Antibody substitutions against a Complex 1 LYR domain protein

The binder, an antibody Fv, covers a mostly helical surface of a Complex 1 LYR protein domain-containing protein from Brassicaceae, where lysines and arginines surround a hydrophobic patch. All structures and outcomes here are computed, so real binding may differ.

Target: MVSKSQVLSLCRSLLRTGRQYNDYNIRSYVKRRTLDGFRMNKSLTDPSKVNEAYAEGKAQLEVAERVLKVYLAYPPKTKNIMELKLQ

Starting design: VH: EVKLVESGGGLVKLGGSLKLSCAASGFTFSKYAMSWVRQTPEKRLELVAAIFVQLNYKYYPDTVKGLFTISRDNAKNTLYLQMSRLKSEDTALYYCTRGDEEDSVEYIFAYWGQGTSVTVSS VL: DIVLTQSTSSLSASLGDRVTITCRASQDIEGDFSWYQQRPDGTVKLLIYYADELESGVPSRFSGSGSGTDYSLTITNLEQEDIATYFCQQSDPDYPPTFGGGTKLEIK

Here is the predicted structure of the unmutated complex.
């Protein structure tokens, strides 16, 4: 099913997306969230749970790419982009 | 100061085995990805093994998969490469490398040792 | 696998010159690209990562640029210590990492 190589590739893709923000706080937040989410899922051993977590991560990547695209086209004036995303 | 010292290279016959070591110091060894990169006589660089902290994942290219084994001993701050059934194309200078930062999943080879030479002869 | 081509295998330049070393990937990399310096004694150092980020301790006369399939390393104000072979490397998330064939830089 989902391999360790696929999980690491997903992690790398999320990290690459997060590096493209201009704001240091956003880059650091996205990096920490990505690595923490990866660590929290590391103990999953049930193949169906691993597949579900991987699928959710893939969906998060698609969302992250769209959010980044909007951010680059219409950058907010403030450093609180993380609060805007939560809305 | 990050320091990586490879050892264990030498002359070995076709089909033989050899175990390389890399002594690490100057950083928290257990928190970094480590790799072996070799340089062929034609001067081409090739990653031959990597070990990541994340998932304890080990990567090997198809050329050495099933023949080389990367391992680490965090208590001794030492990285290993066990090589088996050696072929002439395994003749190279073998470098130990460290990743860029703690817990990294990236293939960024931030520090390199001086290398240890392996020559496979008929 | 992603093939990296450094079309110039050897390059001669004078002290103080500006030189550019190029590397082309067989497909888009999106900036997951590094440059390494190998000195004649075999010492290898990371110079640039993420296409344009300068590694700590590397002189500012080194810079990286590029996107997609085309990447370059630029050295300004060339110094004697810059005699080396320069290798590009890609680390696209979905592919195993690979290196270019190297560009040997010599001072006239």
């Amino acid at each position: 099913m989902v391999s360790k190589s696929q999980v690491l590739s997903l992690c790398r893709s999320l990290l690459r997306t997060g590096r493209q923000y201009n704001d240091y706080n956003i880059r650091s937040y996205v990096k920490r969230r990505t690595l923490d989410g990866f660590r929290m899922n590391k103990s999953l051993t049930d193949p169906s749970k691993v597949n579900e977590a991987y699928a959710e991560g893939k969906a998060q990547l698609e969302v992250a790419e769209r959010v980044l695209k909007v951010y680059l086209a219409y950058p907010p004036k403030t450093k609180n982009i993380m609060e805007l995303k939560l809305q | 100061e990050v320091k990586l010292v490879e050892s264990g290279g030498g002359l070995v016959k076709l089909g033989g085995s050899l175990k390389l070591s890399c002594a690490a110091s100057g950083f928290t060894f257990s928190k970094y990805a480590m790799s072996w990169v070799r340089q062929t006589p034609e001067k081409r660089l090739e990653l031959v093994a990597a070990i990541f902290v994340q998932l304890n994942y080990k990567y090997y290219p198809d050329t050495v998969k099933g023949l080389f084994t990367i391992s680490r001993d965090n208590a001794k701050n030492t990285l290993y490469l066990q090589m088996s059934r050696l072929k002439s194309e395994d003749t190279a200078l073998y470098y130990c490398t460290r990743g860029d930062e703690e817990d990294s999943v990236e293939y960024i080879f931030a520090y390199w040792g001086q290398g240890t030479s392996v020559t496979v002869s008929s | 696998d992603i093939v990296l081509t450094q079309s110039t295998s050897s390059l001669s330049a004078s002290l103080g010159d500006r030189v550019t070393i190029t590397c082309r990937a067989s497909q888009d990399i999106e900036g997951d690209f590094s440059w390494y310096q190998q000195r004649p004694d075999g010492t290898v150092k990371l110079l640039i990562y993420y296409a344009d980020e300068l590694e700590s301790g590397v002189p500012s006369r080194f810079s990286g640029s590029g996107s997609g399939t085309d990447y370059s390393l630029t050295i300004t104000n060339l110094e004697q210590e810059d005699i080396a072979t320069y290798f590009c490397q890609q680390s696209d998330p979905d592919y195993p990492p690979t290196f270019g064939g190297g560009t040997k830089l010599e001072i006239k």

Binder residues carry H: (heavy) or L: (light), target residues have no prefix, and each chain is numbered sequentially. The reference is the best design so far, initially the starting one.

With H:L55G, H:N56M and H:D103N, predicted affinity falls sharply. In the reference, H:Leu55 of CDR-H2 lies against Lys4, Val7, Phe38 and Lys42, H:Asn56 grazes Lys4, and H:Asp103 of CDR-H3 pairs with Arg39. The variant cannot be placed reliably, perhaps because it gives up both hydrophobic bulk and a charge.

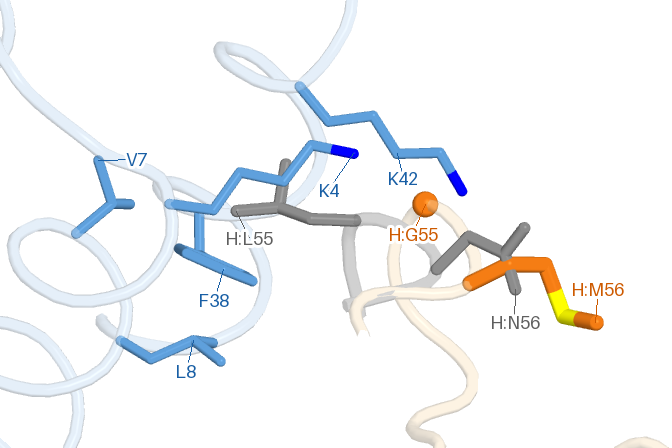
H:L55G and H:N56M overlaid on the reference pose near Lys4, Val7 and Phe38, with old side chains gray, new ones orange and target residues blue. These views use one predicted model apiece and draw its polar contacts as dashes; the description keeps to bonds found in a majority of the models.

Relative to the reference, H:V105L with L:P93Q greatly lowers predicted affinity. H:Val105 normally nestles among Leu8, Cys11 and Arg12, and L:Pro93 of CDR-L3 rests on Arg12, Ser13 and Arg16. Longer side chains may crowd this helix, but the new pose is too uncertain to tell.

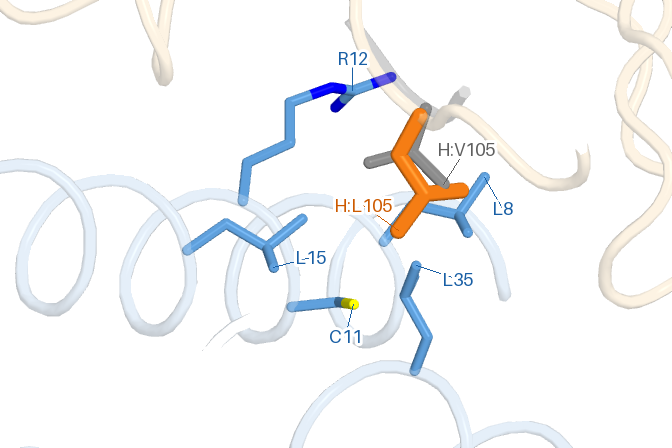
H:V105L near Leu8, Cys11 and Arg12.

For H:Q54M with L:E30M, the computed verdict is beneficial. H:Met54 keeps the glutamine's contact with Phe38 and adds Leu8, plausibly suiting these nonpolar neighbors better. L:Met30 in CDR-L1 still leans on Arg16, though without the salt bridge. This variant becomes the reference.

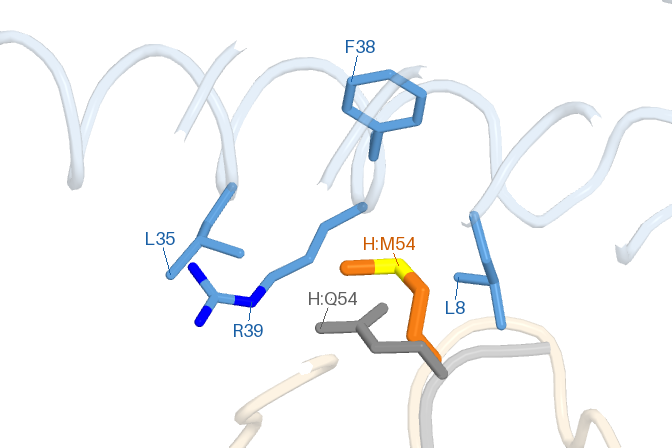
H:Q54M near Leu8 and Phe38.

The H:L55G, H:Y107D, L:D32Y variant is predicted to perform worse than the reference. The pose shifts, and H:Gly55 loses hold of the target. H:Asp107 forms a salt bridge with Arg12, where tyrosine had rested, but L:Tyr32 trades salt bridges with Arg16 and Arg19 for contact with Leu8 and Arg12.

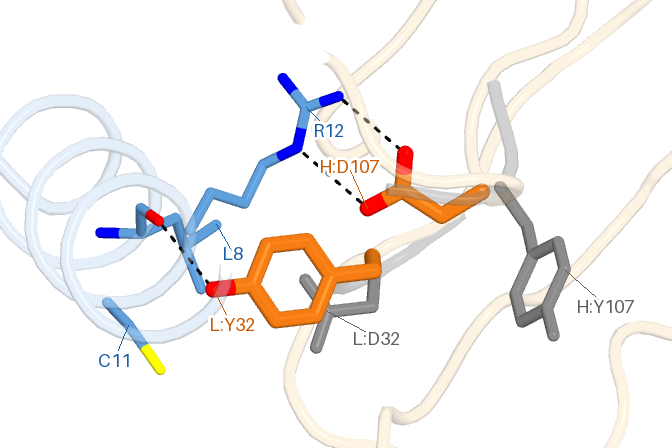
L:D32Y and H:Y107D near Leu8 and Arg12, with the old binder overlaid on the new pose.

Carrying H:L55E and L:D92N, the binder is expected to bind less well. H:Glu55 keeps the backbone hydrogen bond to Lys4 but puts a charge beside hydrophobic Val7 and Leu8. Neutral L:Asn92 gives up the salt bridge with Arg16. Either could be costly.

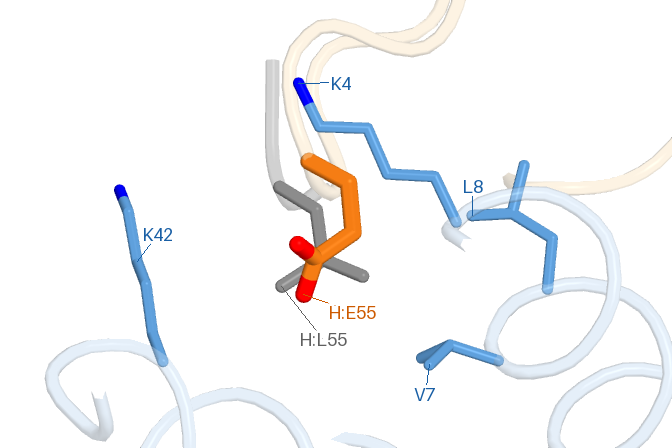
H:L55E near Lys4, Val7 and Leu8.

With H:E106Q and L:P93W, predicted affinity drops steeply. H:Gln106 cannot sustain the salt bridge with Arg19. L:Trp93 retains proline's contacts, yet Arg16 loses L:Met30, L:Asp32 and L:Asp92, suggesting that the bulky ring disturbs its surroundings.

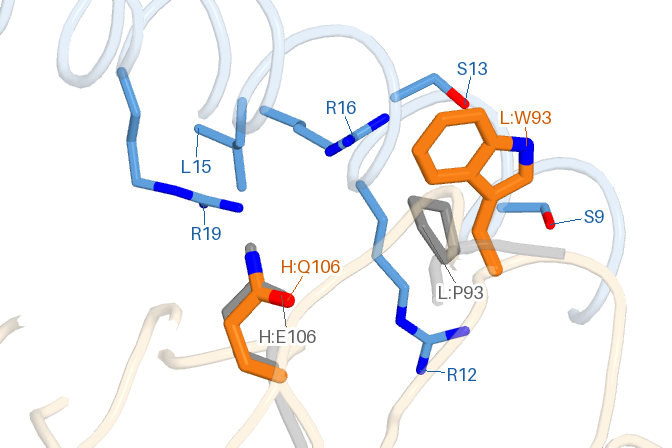
L:P93W and H:E106Q near Arg12, Arg16 and Arg19.

Taking the reference as baseline, L:P93Y with L:D94P lowers predicted affinity. L:Tyr93 touches only Ser9, abandoning Arg12, Ser13 and Arg16, while L:Pro94 loses the aspartate's hydrogen bond to Ser9. Moving the proline may reshape the loop.

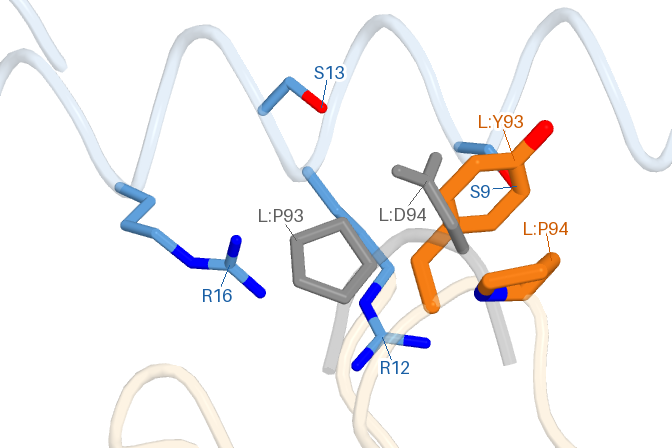
L:P93Y and L:D94P near Ser9, Ser13 and Arg16.

For H:F52I, H:D103Y and L:P93D, the computed verdict is little change. H:Ile52 still meets Leu8, and H:Tyr103 touches Arg39 without the salt bridge. L:Asp93 hydrogen-bonds to Ser13 and pairs with Arg16, while L:Asp32 lets go of Arg16 and L:Tyr50 loses its hydrogen bond to Arg19. Gains and losses may cancel, and the reference stays.

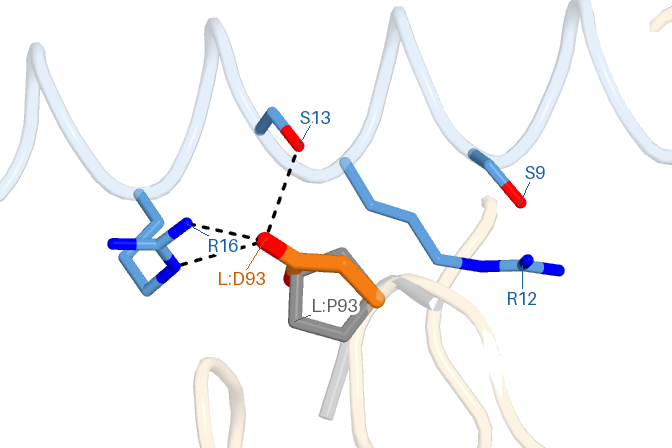
L:P93D near Ser9, Arg12, Ser13 and Arg16.

The H:L55I, H:Y57R, H:D103E variant is predicted to perform far worse than the reference. H:Tyr57 had covered Lys4, Ser5 and Leu8, and arginine there could repel this basic surface. The other changes alter branching near Val7 and reach toward Arg39. With no dependable pose, the cause remains open.

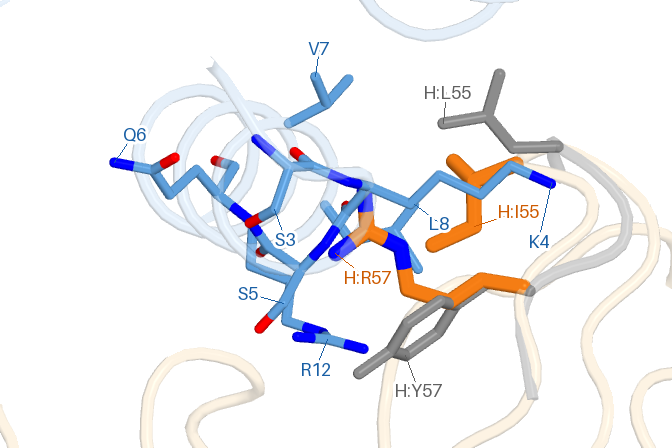
H:L55I and H:Y57R overlaid on the reference pose near Lys4, Ser5 and Leu8.

Carrying H:E106Q and L:D32W, the binder is expected to bind much more weakly. Both of Arg19's acidic partners disappear, along with its hydrogen bond from L:Tyr50. L:Trp32 lies against Arg16, which loses its salt bridges too. The arginines are probably left poorly compensated.

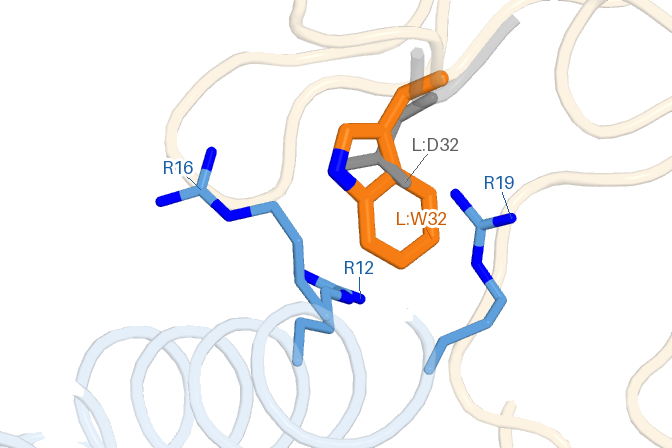
L:D32W near Arg16 and Arg19.

With H:L55V and H:E101W, predicted affinity stays about level. The shorter H:Val55 touches Lys4 and Leu8, and H:Asn56 takes over the backbone hydrogen bond to Lys4. H:Trp101 replaces a salt bridge to Lys31 with plain contact, so that charge pair seems dispensable here. Neither substitution is kept.

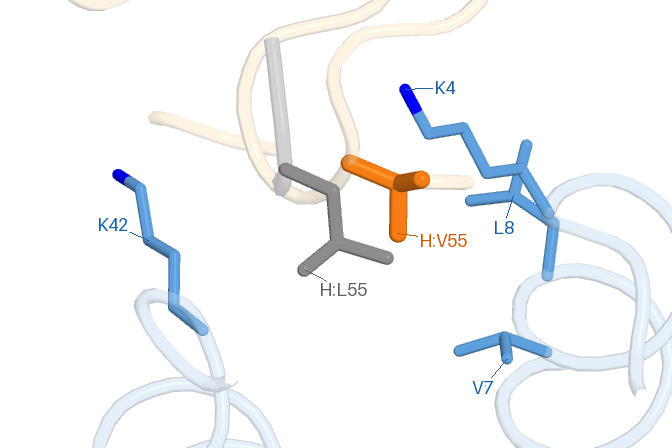
H:L55V near Lys4 and Leu8.

Relative to the reference, H:E101L, H:V105A and L:D92G lower predicted affinity. H:Leu101 touches Lys31 without pairing charges. H:Ala105 keeps Leu8, Cys11 and the backbone hydrogen bond to Arg12 but no longer nestles against that arginine, and L:Gly92 forfeits the Arg16 salt bridge. These last losses are the likelier costs.

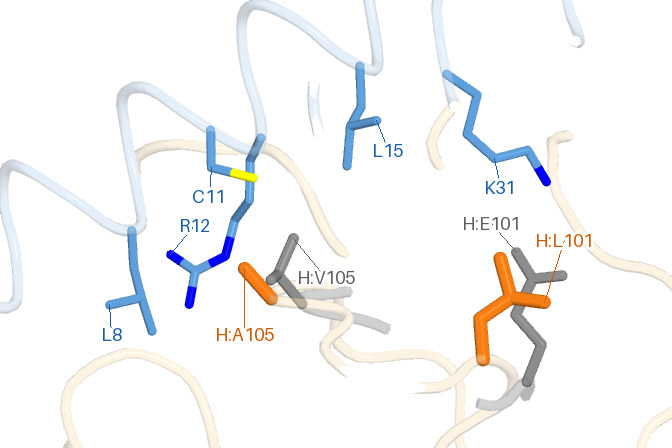
H:V105A and H:E101L near Leu8, Arg12 and Lys31.

For H:L55W with L:I29Y, the computed verdict is detrimental. H:Trp55 adds Leu8 and a hydrogen bond to the Lys42 backbone, but H:Phe52 and H:Met54 both lose Leu8, as if crowded out. L:Tyr29 loses isoleucine's faint contact with Arg16, and L:Asp32 stops pairing with that arginine.

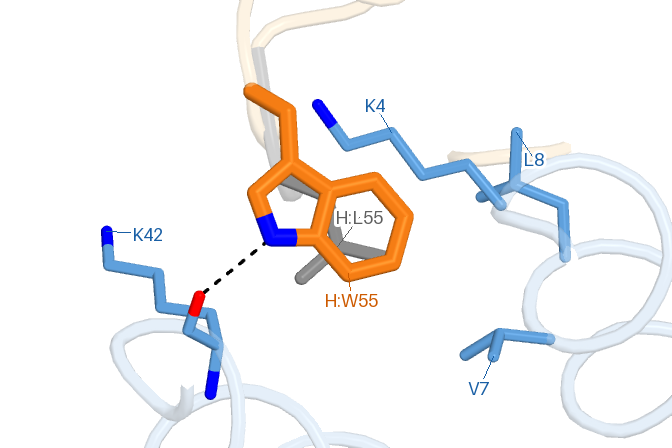
H:L55W near Val7, Leu8 and Lys42.

The H:L55Y, H:Y57D variant is predicted to perform better than the reference. H:Tyr55 spans Val7, Leu8, Phe38, Asn41, Lys42 and Leu44, hydrogen-bonding to the Phe38 backbone. A ring with a polar tip seems well suited to this partly hydrophobic site. The smaller H:Asp57 hydrogen-bonds to Ser5 and may leave the ring room. Both enter the reference.

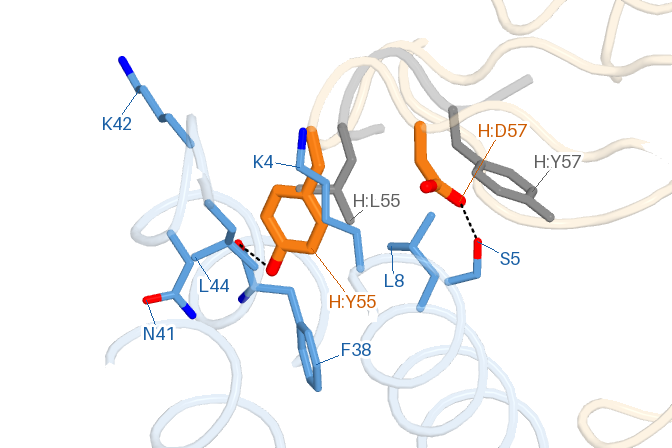
H:L55Y and H:Y57D near Ser5, Leu8, Phe38 and Asn41.

Carrying H:D57W and H:Y107D, the binder is expected to bind far worse. H:Trp57 drops the Ser5 hydrogen bond and lies across Lys4, Val7 and Leu8, apparently displacing H:Phe52 and H:Met54 from Leu8. H:Asp107 again pairs with Arg12, and again the variant loses overall.

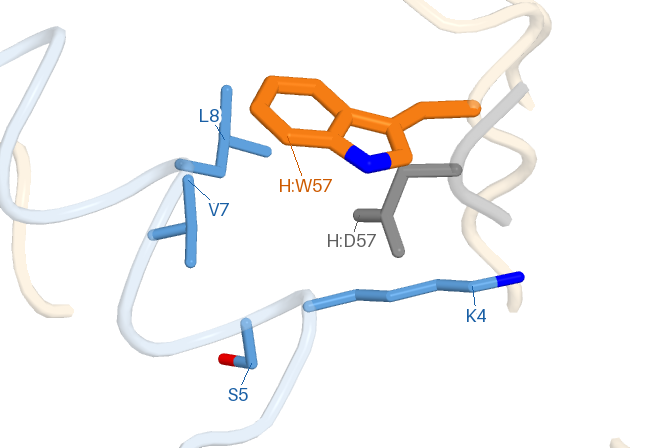
H:D57W near Lys4, Ser5 and Leu8.

With H:E101W and L:P93V, predicted affinity falls sharply. H:Trp101 touches Lys31 as it did in an earlier, neutral variant, which casts suspicion on L:Val93, although the reference has since changed. Valine loses proline's Ser13 contact and backbone hydrogen bond to Ser9. The H:Asp57 bond to Ser5 also disappears.

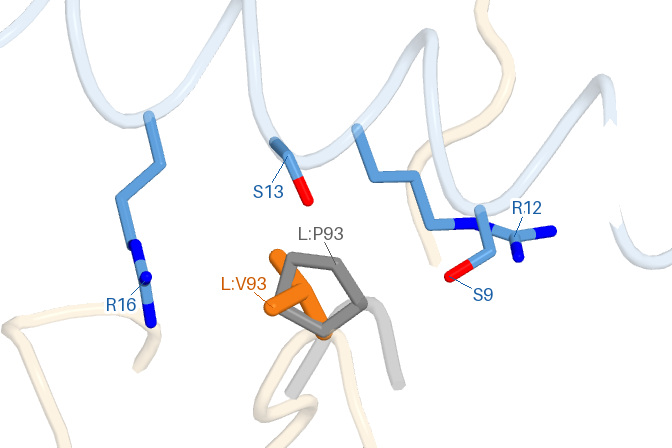
L:P93V near Ser9, Ser13 and Arg16.

Taking the reference as baseline, H:D100E, H:Y107F and L:I29L raise predicted affinity. H:Phe107 rests on Arg12 as tyrosine did, and neither H:Glu100 nor L:Leu29 steadily touches the target, so direct contacts do not explain the gain. Elsewhere, H:Tyr55 hydrogen-bonds to Asn41, L:Met30 makes a backbone hydrogen bond with Gln20, and H:Val105 reaches Leu35, while L:Asp32 leaves Arg16. All three substitutions are kept.

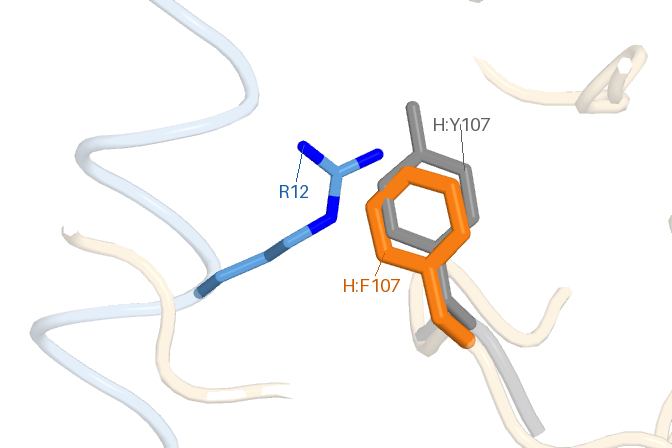
H:Y107F beside Arg12.

This last variant is the best overall, with a confidently modelled interface and far better predicted binding than the start. It carries H:Q54M, H:L55Y, H:Y57D, H:D100E, H:Y107F, L:I29L and L:E30M.

Final design: VH: EVKLVESGGGLVKLGGSLKLSCAASGFTFSKYAMSWVRQTPEKRLELVAAIFVMYNDKYYPDTVKGLFTISRDNAKNTLYLQMSRLKSEDTALYYCTRGEEEDSVEFIFAYWGQGTSVTVSS VL: DIVLTQSTSSLSASLGDRVTITCRASQDLMGDFSWYQQRPDGTVKLLIYYADELESGVPSRFSGSGSGTDYSLTITNLEQEDIATYFCQQSDPDYPPTFGGGTKLEIK

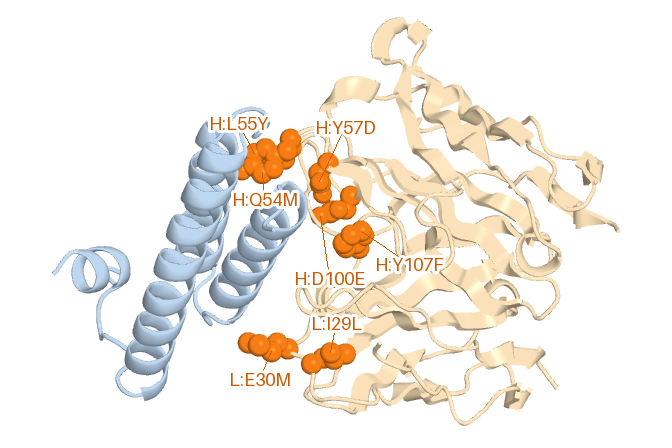
The final complex, with the target pale blue, the binder pale orange and side chains that differ from the start as orange spheres.

Because substitutions came in groups, preferences at single positions are inferences. Around Leu8 and Phe38, the predictions favor hydrophobic cover from H:Phe52, H:Met54 and a compact H:Val105, with H:Tyr55 reaching toward Asn41 and a small H:Asp57 beside Ser5. Along the arginine-rich helix, they favor an aromatic ring at H:107 against Arg12, proline at L:93, and acids at L:92 for Arg16 and at H:106 and L:32 for Arg19. The salt bridges from L:30, H:101 and H:103 look more negotiable.

The predictions argue against glycine at H:55, tryptophan at H:55 or H:57, aspartate at H:107, aromatic replacements at L:32 or L:93, and removing the charge at H:106 or L:92. An added contact seems worth little on this surface when it costs neighboring residues their hold on Leu8 or the arginines.